The target is a Tyr recombinase domain-containing protein, possibly a single domain of it: MNAILTVTEFDRIRRNLEQVSDTWADLWTLLSLTRLRVTQLLRCRYQDINEGIISLPGHGGVNEQQLTLSYTALAIISHRRKRHPFDIFLFQSHSRRVSPPQGPVTLIAFNTALKRASRGATHKTVSSRSALWVTTVTRRATG

The starting design is a 73-residue minibinder: QSFFFLFGPKPETEEDFDALLEFFIRLLRSLSGDSDSEDSVEPLSPAERAEYKAEFREEATGDGEAFVKKLLQ

Here is the predicted structure of the unmutated complex.
């Protein structure tokens, strides 16, 4: 089920996520800016980014691909790198329950945070795929 | 890749344009310092907002590099 979100709804969800963790806010934002699947983004490492291009390995019959990152996406990634200079993954877990080296944050944790963040922001049903369906146009619904 | 069309179609109303502008201003200004949240970012004056709005309008058909760099300073 693909809810179409307005920019205002998208930003409300981002701000609600930010109150919990900037990691969730950045993940939500980068899903929209890159149009990658959440599992692809969770596997991204800083070493996979060279000169604004991210290299994504082949997985499950999907060929290796490269994506040119927008300046906005790069700004988010650079900001995260400054705050977490020793992380391997863009969205590395910093849970004290996990022995180093930590892997990325989990999809389950993100979906839980996203469900909570969406309740105060929109009446629409929201999933990680809703980041792909953001519109700049507020349209009056018919009938 | 057009800056406007990162999220889909071109805004049709001034209200939709302003919503997109506010999103980028909030996001990018929160990244310009060591702030943990956008709540610590000082509000823009009306003159500053007008300048960013004019530049956003001019950059919207391109990749937005100048606009993004200006907000990150």
């Amino acid at each position: 089920m693909n809810a179409i979100l307005t920019v205002t709804e998208f930003d409300r969800i981002r701000r609600n996520l930010e109150q919990v963790s900037d990691t969730w806010a950045d993940l939500w934002t980068l899903l929209s800016l890159t149009r990658l699947r959440v599992t692809q983004l969770l596997r991204c490492r800083y070493q996979d980014i060279n000169e604004g291009i991210i290299s994504l390995p082949g997985h499950g019959g999907v060929n290796e691909q490269q994506l040119t990152l927008s300046y906005t996406a790069l700004a988010i990634i650079s900001h995260r790198r400054k705050r977490h200079p020793f992380d391997i993954f863009l969205f590395q877990s910093h849970s004290r329950r996990v022995s180093p080296p930590q892997g990325p944050v989990t999809l389950i944790a993100f979906n839980t945070a996203l469900k909570r963040a969406s309740r105060g922001a929109t009446h629409k049903t929201v999933s990680s795929r809703s980041a792909l369906w953001v519109t700049t146009v507020t349209r009056r619904a018919t009938g | 890749q057009s800056f406007f069309f990162l999220f889909g179609p071109k805004p049709e109303t001034e209200e939709d344009f302003d919503a997109l502008l506010e999103f980028f201003i909030r996001l990018l200004r929160s990244l310009s310092g060591d702030s943990d949240s956008e709540d610590s970012v000082e509000p823009l004056s009306p003159a500053e907002r007008a300048e960013y709005k004019a530049e956003f309008r001019e950059e919207a058909t391109g990749d937005g590099e100048a606009f993004v760099k200006k907000l990150l300073q």

The site combines a helical face with an extended stretch of the target, from Val134 to Arg140. The binder's second helix lies across the face, meeting target Val7, Phe10, Asp11, Arg14, Arg15, Thr72, Ala75, Ile76 and His79. Its first helix and the following loop run beside the extended stretch, and its fourth helix reaches target Tyr71. All structures and binding outcomes here come from computation, not experiment. Each round alters the current lead and is compared with it.

Round 1 is p.Phe23Gly. In the binder's second helix, Phe23 rests against target Val7, Phe10 and Asp11. Predicted binding is much weaker, and the variant has no reliable placement. Glycine probably leaves a cavity and loosens the helix as well.

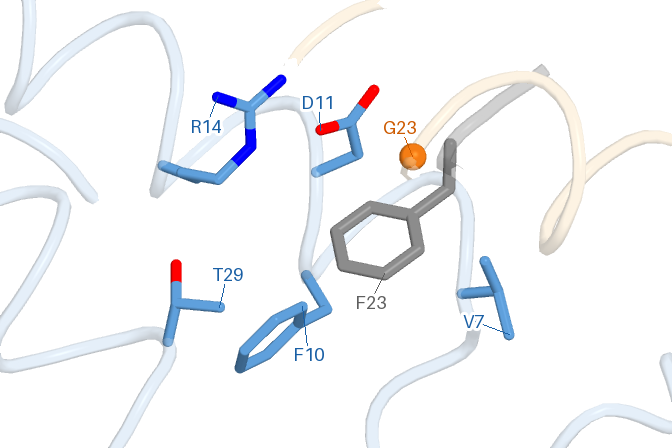
The p.Phe23Gly variant overlaid on the earlier pose near target Val7, Phe10 and Asp11, with the old side chain gray, the new residue orange and target residues blue. Here and below, any dashes link polar atoms that lie close in one sampled model; the description keeps to bonds found in a majority of the models.

Round 2 makes p.Arg49Tyr in the third helix, where the arginine has no lasting contact with the target. The variant is predicted to bind far more tightly and becomes the current lead. The tyrosine makes no lasting contact either, so the interface does not explain the gain. An effect on the binder's own fold is one possibility.

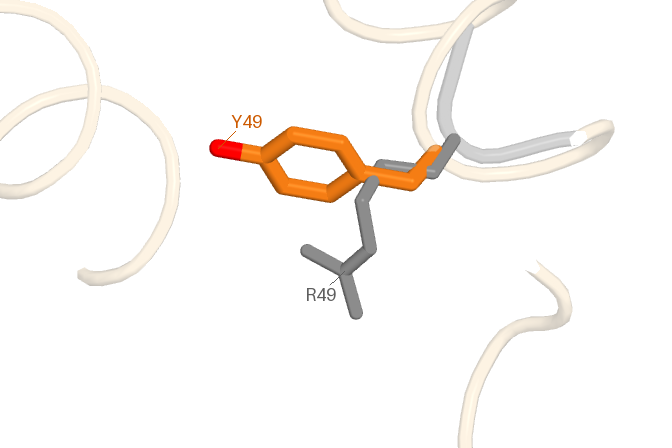
The p.Arg49Tyr swap, with no target residue near enough to draw.

Round 3 combines p.Phe7Tyr + p.Glu12Arg + p.Leu31Ile. In the current lead, Phe7 touches target Phe10 and Val134, Glu12 meets Val137 and forms salt bridges with Arg139 and Arg140, and Leu31 sits against Ala75, Ile76 and His79. Predicted binding is weaker. Ile31 keeps its partners, but Tyr7 loses target Phe10 and Arg12 finds no stable contact. A positive charge probably suits the two target arginines poorly, though the swaps cannot be judged separately.

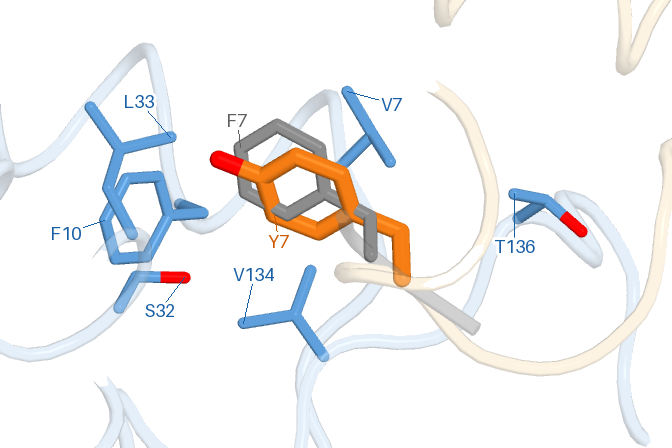
The p.Phe7Tyr swap beside target Phe10, Val134 and Thr136.

Round 4 brings p.Leu27Ile + p.Leu28Arg + p.Glu65Lys. Leu27 lies against target Arg14 and Ile76, Leu28 grazes Thr72 and Ala75, and Glu65 both touches and hydrogen-bonds to Tyr71. This design is predicted to bind much more weakly, and its position on the target is uncertain. Branching near the backbone at 27 or a charge at 28 could disturb the second helix's fit, but neither is tested alone.

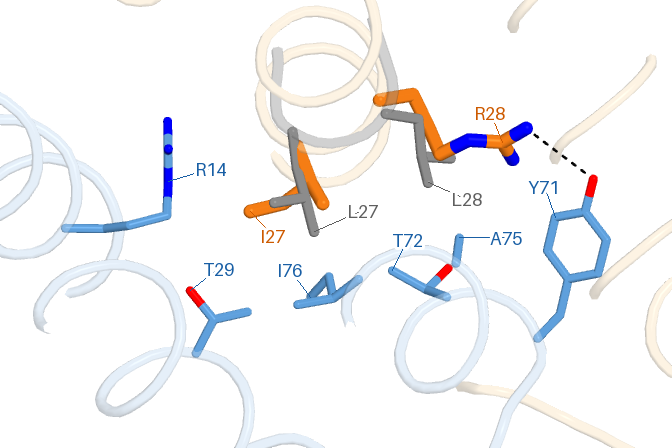
The p.Leu27Ile and p.Leu28Arg swaps near target Arg14, Thr72, Ala75 and Ile76.

In round 5, p.Phe7Thr replaces the first helix's ring that contacts target Phe10 and Val134. Predicted binding is far weaker. Thr7 leaves both partners and lies against target Arg35 instead. A short polar side chain seems unable to cover this hydrophobic patch.

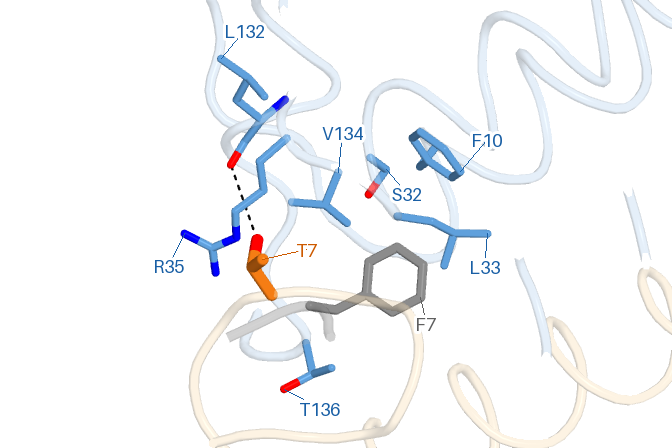
The p.Phe7Thr swap among target Phe10, Arg35 and Val134.

Round 6 tries p.Leu31Tyr, at the second-helix leucine nestled against target Ala75, Ile76 and His79. The variant is predicted to bind more weakly. Tyr31 keeps Ile76 and His79 and hydrogen-bonds to target Asp26, but loses Ala75. The binder's Phe7, Phe24 and Leu27 each lose a partner too. The bulkier ring may nudge the helix out of place, costing more than the hydrogen bond returns.

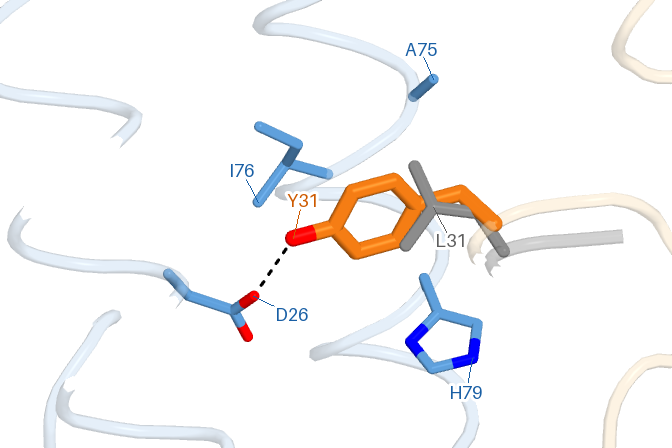
The p.Leu31Tyr swap with target Asp26, Ala75, Ile76 and His79.

Round 7 changes the second helix with p.Arg26His + p.Arg29Ala + p.Ser30Arg. Arg26 forms a salt bridge with target Asp11 while lying close to the like-charged Arg15. Arg29 has no regular partner, and Ser30 just brushes target Glu18 and His79. Predicted binding is much weaker, with no dependable model of the complex. Losing the salt bridge or crowding position 30 could each contribute.

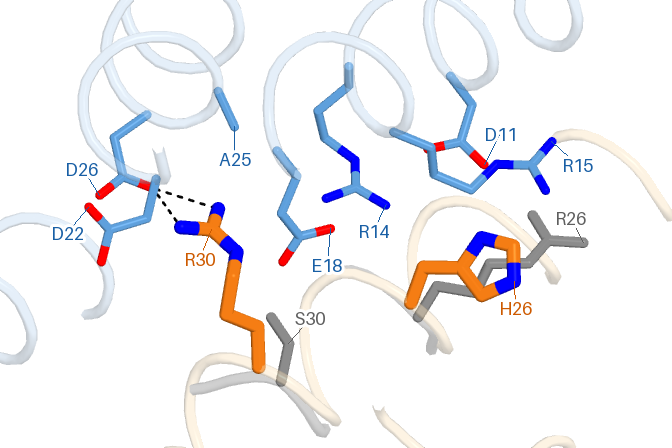
The p.Arg26His and p.Ser30Arg swaps near target Asp11, Arg15 and Glu18.

Round 8 is p.Leu20Phe, at a second-helix position touching target Val7 and Thr136. The result is far weaker predicted binding. Phe20 retains only Thr136, and the binder's Phe7, Phe24 and Leu27 again lose contacts, although its Lys69 reaches target Tyr71. The ring is probably a poor shape for the space leucine fills.

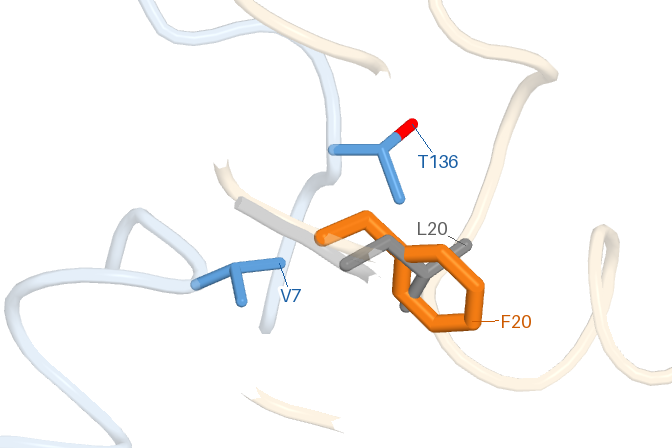
The p.Leu20Phe swap beside target Val7 and Thr136.

Round 9 groups p.Leu6Tyr + p.Asp16Ser + p.Ser30Thr. Leu6 touches target Leu33, and Ser30 skims Glu18 and His79. Asp16, in the second helix, lies along target Thr136 to Thr138 and hydrogen-bonds to both the backbone and side chain of Thr138. The design is predicted to bind much more weakly and cannot be placed reliably. Serine may be too short to keep those bonds, though the other swaps could also matter.

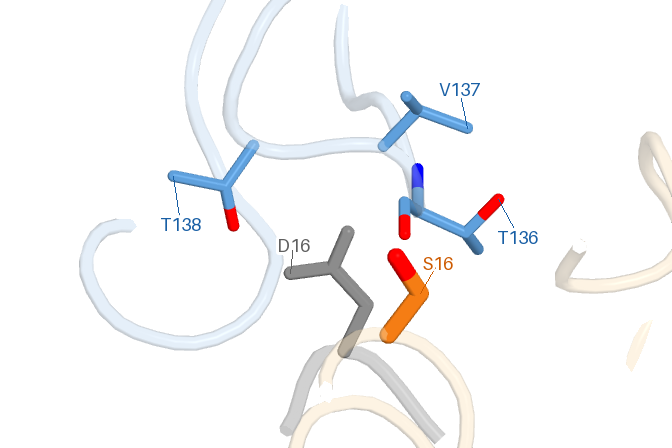
The p.Asp16Ser swap, overlaid on the earlier pose beside target Thr136, Val137 and Thr138.

Round 10 applies p.Gly8Glu + p.Asp16Arg + p.Ser30Thr. The loop residue Gly8 lightly touches target Thr136, Asp16 holds Thr138, and Ser30 grazes Glu18 and His79. Predicted binding is again much weaker, with no trustworthy pose. Arginine cannot accept hydrogen bonds as aspartate does, and it brings positive charge toward target Arg139. However, this round shares p.Ser30Thr with the previous one, so position 16 is not isolated.

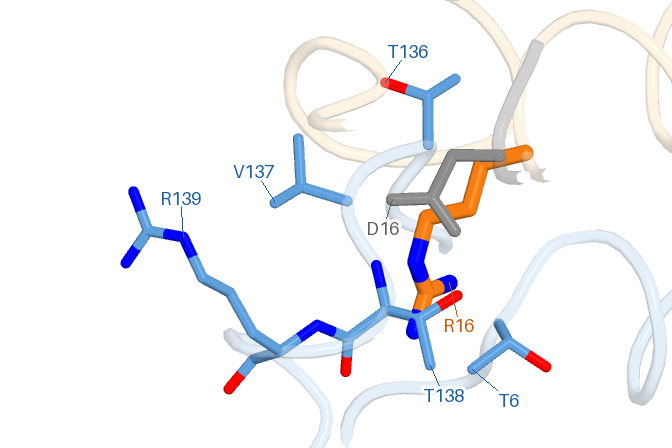
The p.Asp16Arg swap, overlaid on the earlier pose near target Thr136, Thr138 and Arg139.

Round 11 makes p.Pro11Leu in the binder's first loop, where the proline rests on target Thr136. This variant is predicted to bind far more weakly. The binder shifts, and Leu11 only grazes target Val7. The backbone hydrogen bond from binder Pro9 to target Thr136 disappears, as do Glu12's contacts with target Val137 and Arg139. Proline's rigidity probably keeps the loop aligned with the extended stretch.

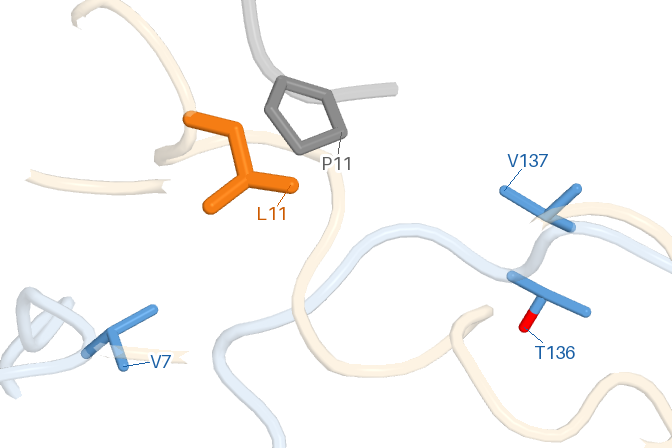
The p.Pro11Leu swap near target Val7, Thr136 and Val137.

Round 12 joins p.Phe7Met + p.Glu12Asp + p.Phe23Met. Phe7 contacts target Phe10 and Val134, Glu12 reaches Val137, Arg139 and Arg140, and Phe23 covers Val7, Phe10 and Asp11. Predicted binding is weaker. Met7 merely brushes target Leu33, Asp12 lacks the salt bridges, and Met23 loses Val7. The binder moves, its first helix now meeting target Tyr71 and Thr72. Together, these seemingly conservative swaps may lack the shape and reach to hold the original pose.

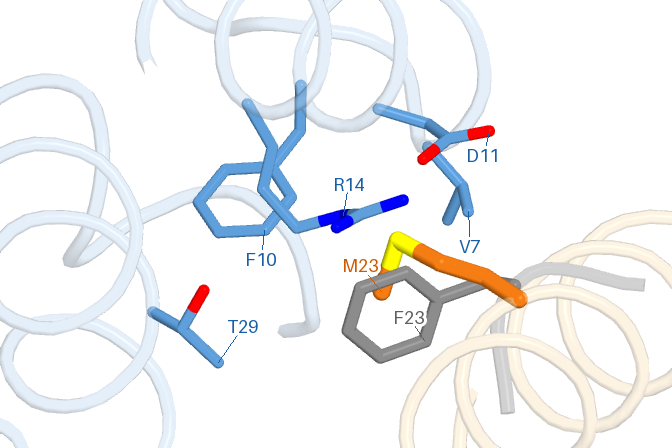
The p.Phe23Met swap with target Val7, Phe10 and Asp11.

With p.Phe7Asn, round 13 returns to the ring against target Phe10 and Val134. The design is predicted to bind more weakly. Like threonine, asparagine ends up against target Arg35, and binder Glu12 also loses its salt bridges. All the replacements tried at position 7 give up target Phe10, suggesting that phenylalanine's unsubstituted ring fits best.

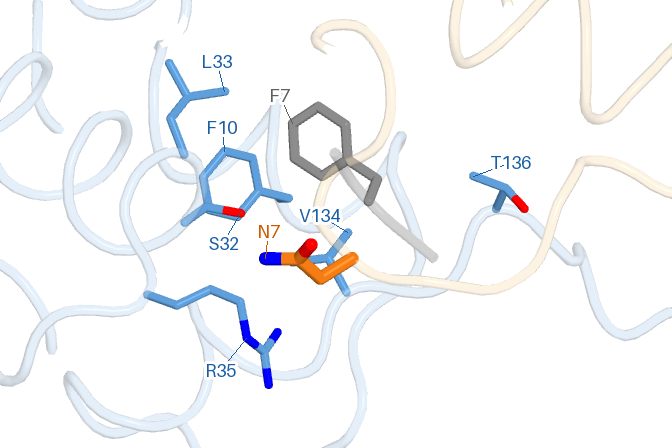
The p.Phe7Asn swap among target Phe10, Arg35 and Val134.

Round 14 is p.Leu20Ala + p.Ser32Lys + p.Asp36Asn. Leu20 spans target Val7 and Thr136, while Ser32 and Asp36 have no persistent partners in the current lead. Predicted binding is much weaker. Ala20 keeps only Val7, the other new residues stay clear of the target, and binder Glu12 loses target Arg139. Together with round 8, this hints that position 20 needs a medium-sized side chain, although alanine is not tested alone.

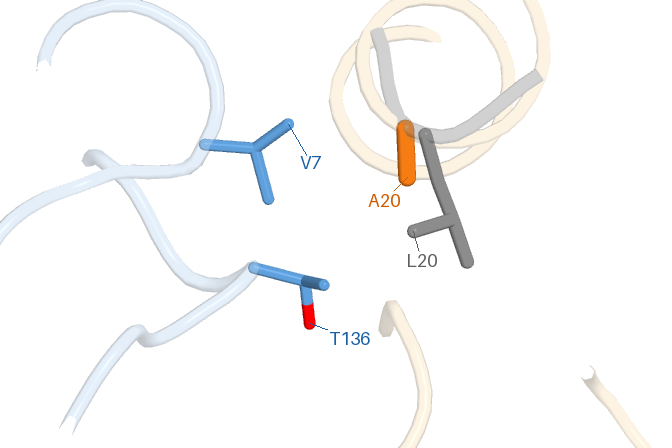
The p.Leu20Ala swap beside target Val7 and Thr136.

Round 15 makes p.Asp16Glu, at the aspartate that lies along target Thr136 to Thr138 and hydrogen-bonds to Thr138. Predicted binding is essentially unchanged, and the current lead stays. Glu16 keeps the hydrogen bonds and still touches target Thr136 and Val137. The carboxylate appears to matter more than the exact length of its side chain.

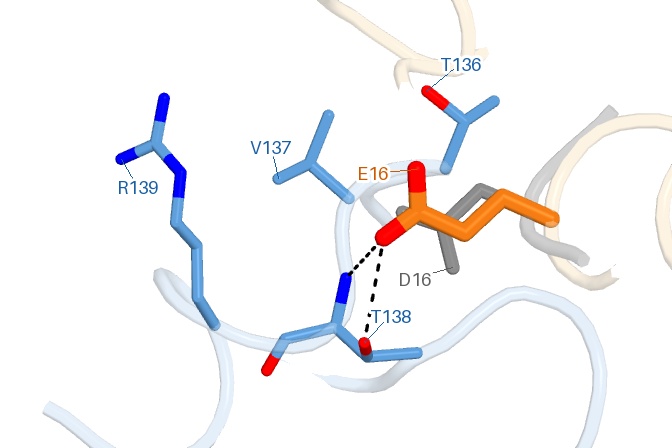
The p.Asp16Glu swap beside target Thr136, Val137, Thr138 and Arg139.

Round 16 combines p.Leu6Ser + p.Pro9Ser + p.Glu65Lys. Leu6 touches target Leu33, Pro9 meets Val137 and hydrogen-bonds through its backbone to Thr136, and Glu65 hydrogen-bonds to Tyr71. Predicted binding is stronger, and this design becomes the current lead. Ser9 keeps the backbone bond and adds hydrogen bonds to target Thr135 and Thr136. Ser6 only skims target Ser32 and Leu33, and Lys65 touches Tyr71 without a hydrogen bond. A small hydroxyl side chain plausibly suits the threonine-rich stretch, but credit belongs to the three swaps together.

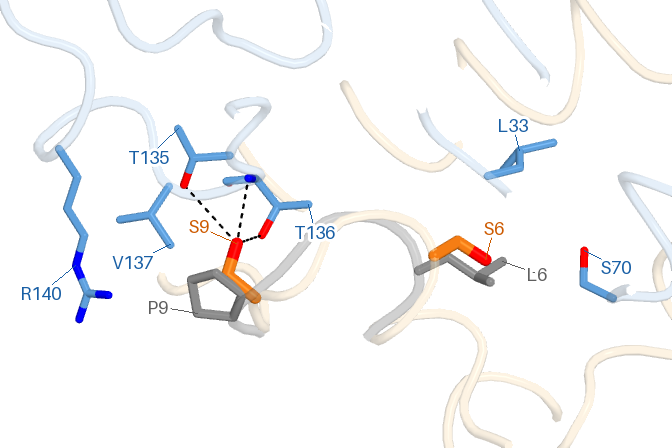
The p.Pro9Ser and p.Leu6Ser swaps near target Leu33, Thr135 and Thr136.

Round 17 tests p.Phe24Ala, at the second-helix ring lying on target Thr72. The variant is predicted to bind much more weakly. Ala24 has no lasting target contact, while binder Phe7 loses target Phe10 and binder Leu27 loses target Ile76. The ring likely supports the surrounding interface as well as making its own contact.

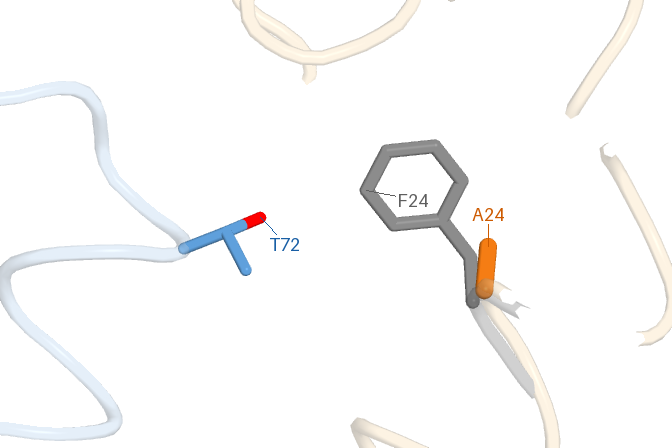
The p.Phe24Ala swap beside target Thr72.

Round 18 brings p.Phe5Ala + p.Gly8Asp + p.Asp16Glu. Phe5 and Gly8 have no stable partners in the current lead, and Asp16 hydrogen-bonds to target Thr138. Predicted binding is weaker. Ala5 grazes target Arg35, Asp8 forms a backbone hydrogen bond with Val134, and Glu16 hydrogen-bonds only to the backbone of Thr138. The binder's Phe7, Ser9 and Glu12 each lose a contact. Since p.Asp16Glu alone made little difference to the earlier lead, the other swaps are likelier causes, perhaps by reshaping the loop.

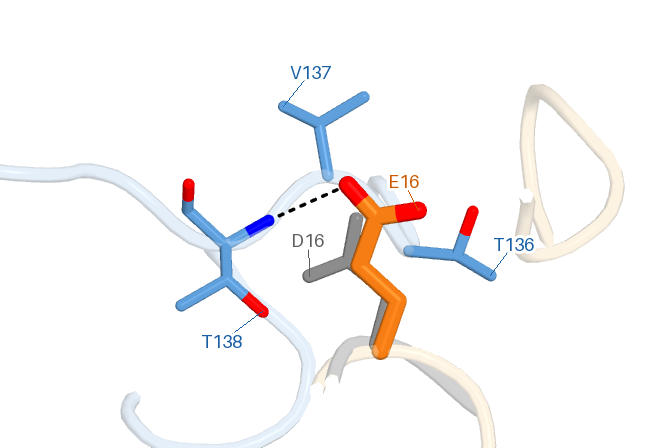
The p.Asp16Glu swap beside target Thr136, Val137 and Thr138.

Round 19 is p.Leu72Lys, at a fourth-helix leucine that scarcely reaches target Ala75. Predicted binding is far weaker. Lys72 now rests against Ala75, yet binder Phe7 loses target Thr136 and binder Glu12 loses its salt bridges. The local contact does not explain this. The leucine may help hold the binder's own helices together.

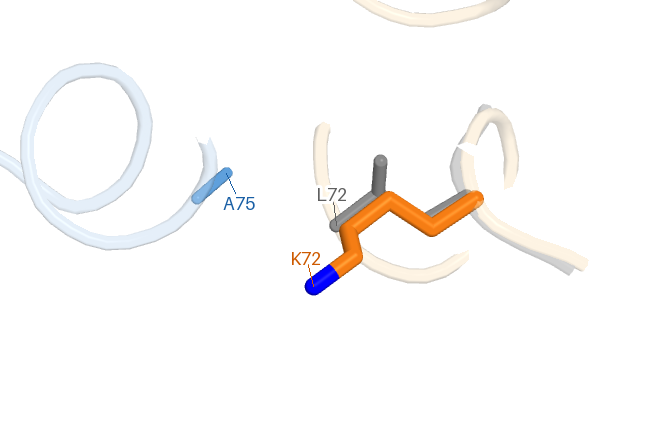
The p.Leu72Lys swap beside target Ala75.

The best design overall comes from round 16 and carries p.Leu6Ser + p.Pro9Ser + p.Arg49Tyr + p.Glu65Lys. It has a confidently modelled interface and is predicted to bind far more tightly than the starting design.

Its sequence is: QSFFFSFGSKPETEEDFDALLEFFIRLLRSLSGDSDSEDSVEPLSPAEYAEYKAEFREEATGDGKAFVKKLLQ

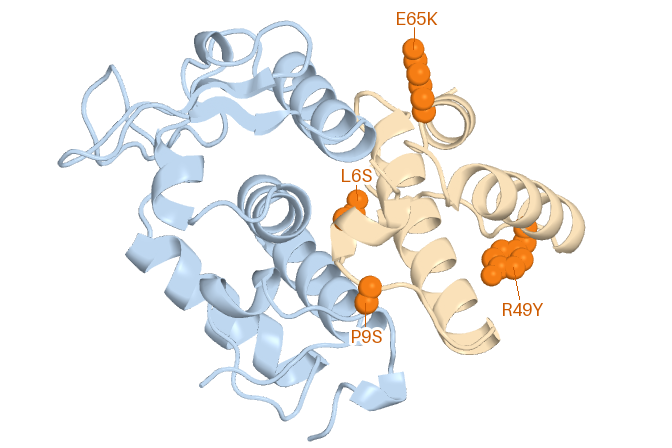
The final complex, with the target pale blue, the binder pale orange and side chains that differ from the start as orange spheres.

Against this target, the predictions favor a closely fitted hydrophobic center. That means binder phenylalanines at 7 and 23 around target Phe10 and at 24 over target Thr72, with leucines at 20, 27 and 31. Along the target's extended stretch, they favor proline at binder position 11 and an acidic side chain at 16 for target Thr138. Grouped swaps give more tentative support to serine at 9 for the target's threonines, glutamate at 12 for target Arg139 and Arg140, and arginine at 26 for target Asp11. Tyrosine at 49 and leucine at 72 are also preferred, possibly for the binder's own structure.

The predictions disfavor shrinking the central phenylalanines, placing aromatic rings at 20 or 31 and, less certainly, putting positive charge at 12 or 16. They also argue against gaining a single hydrogen bond at the expense of the hydrophobic fit.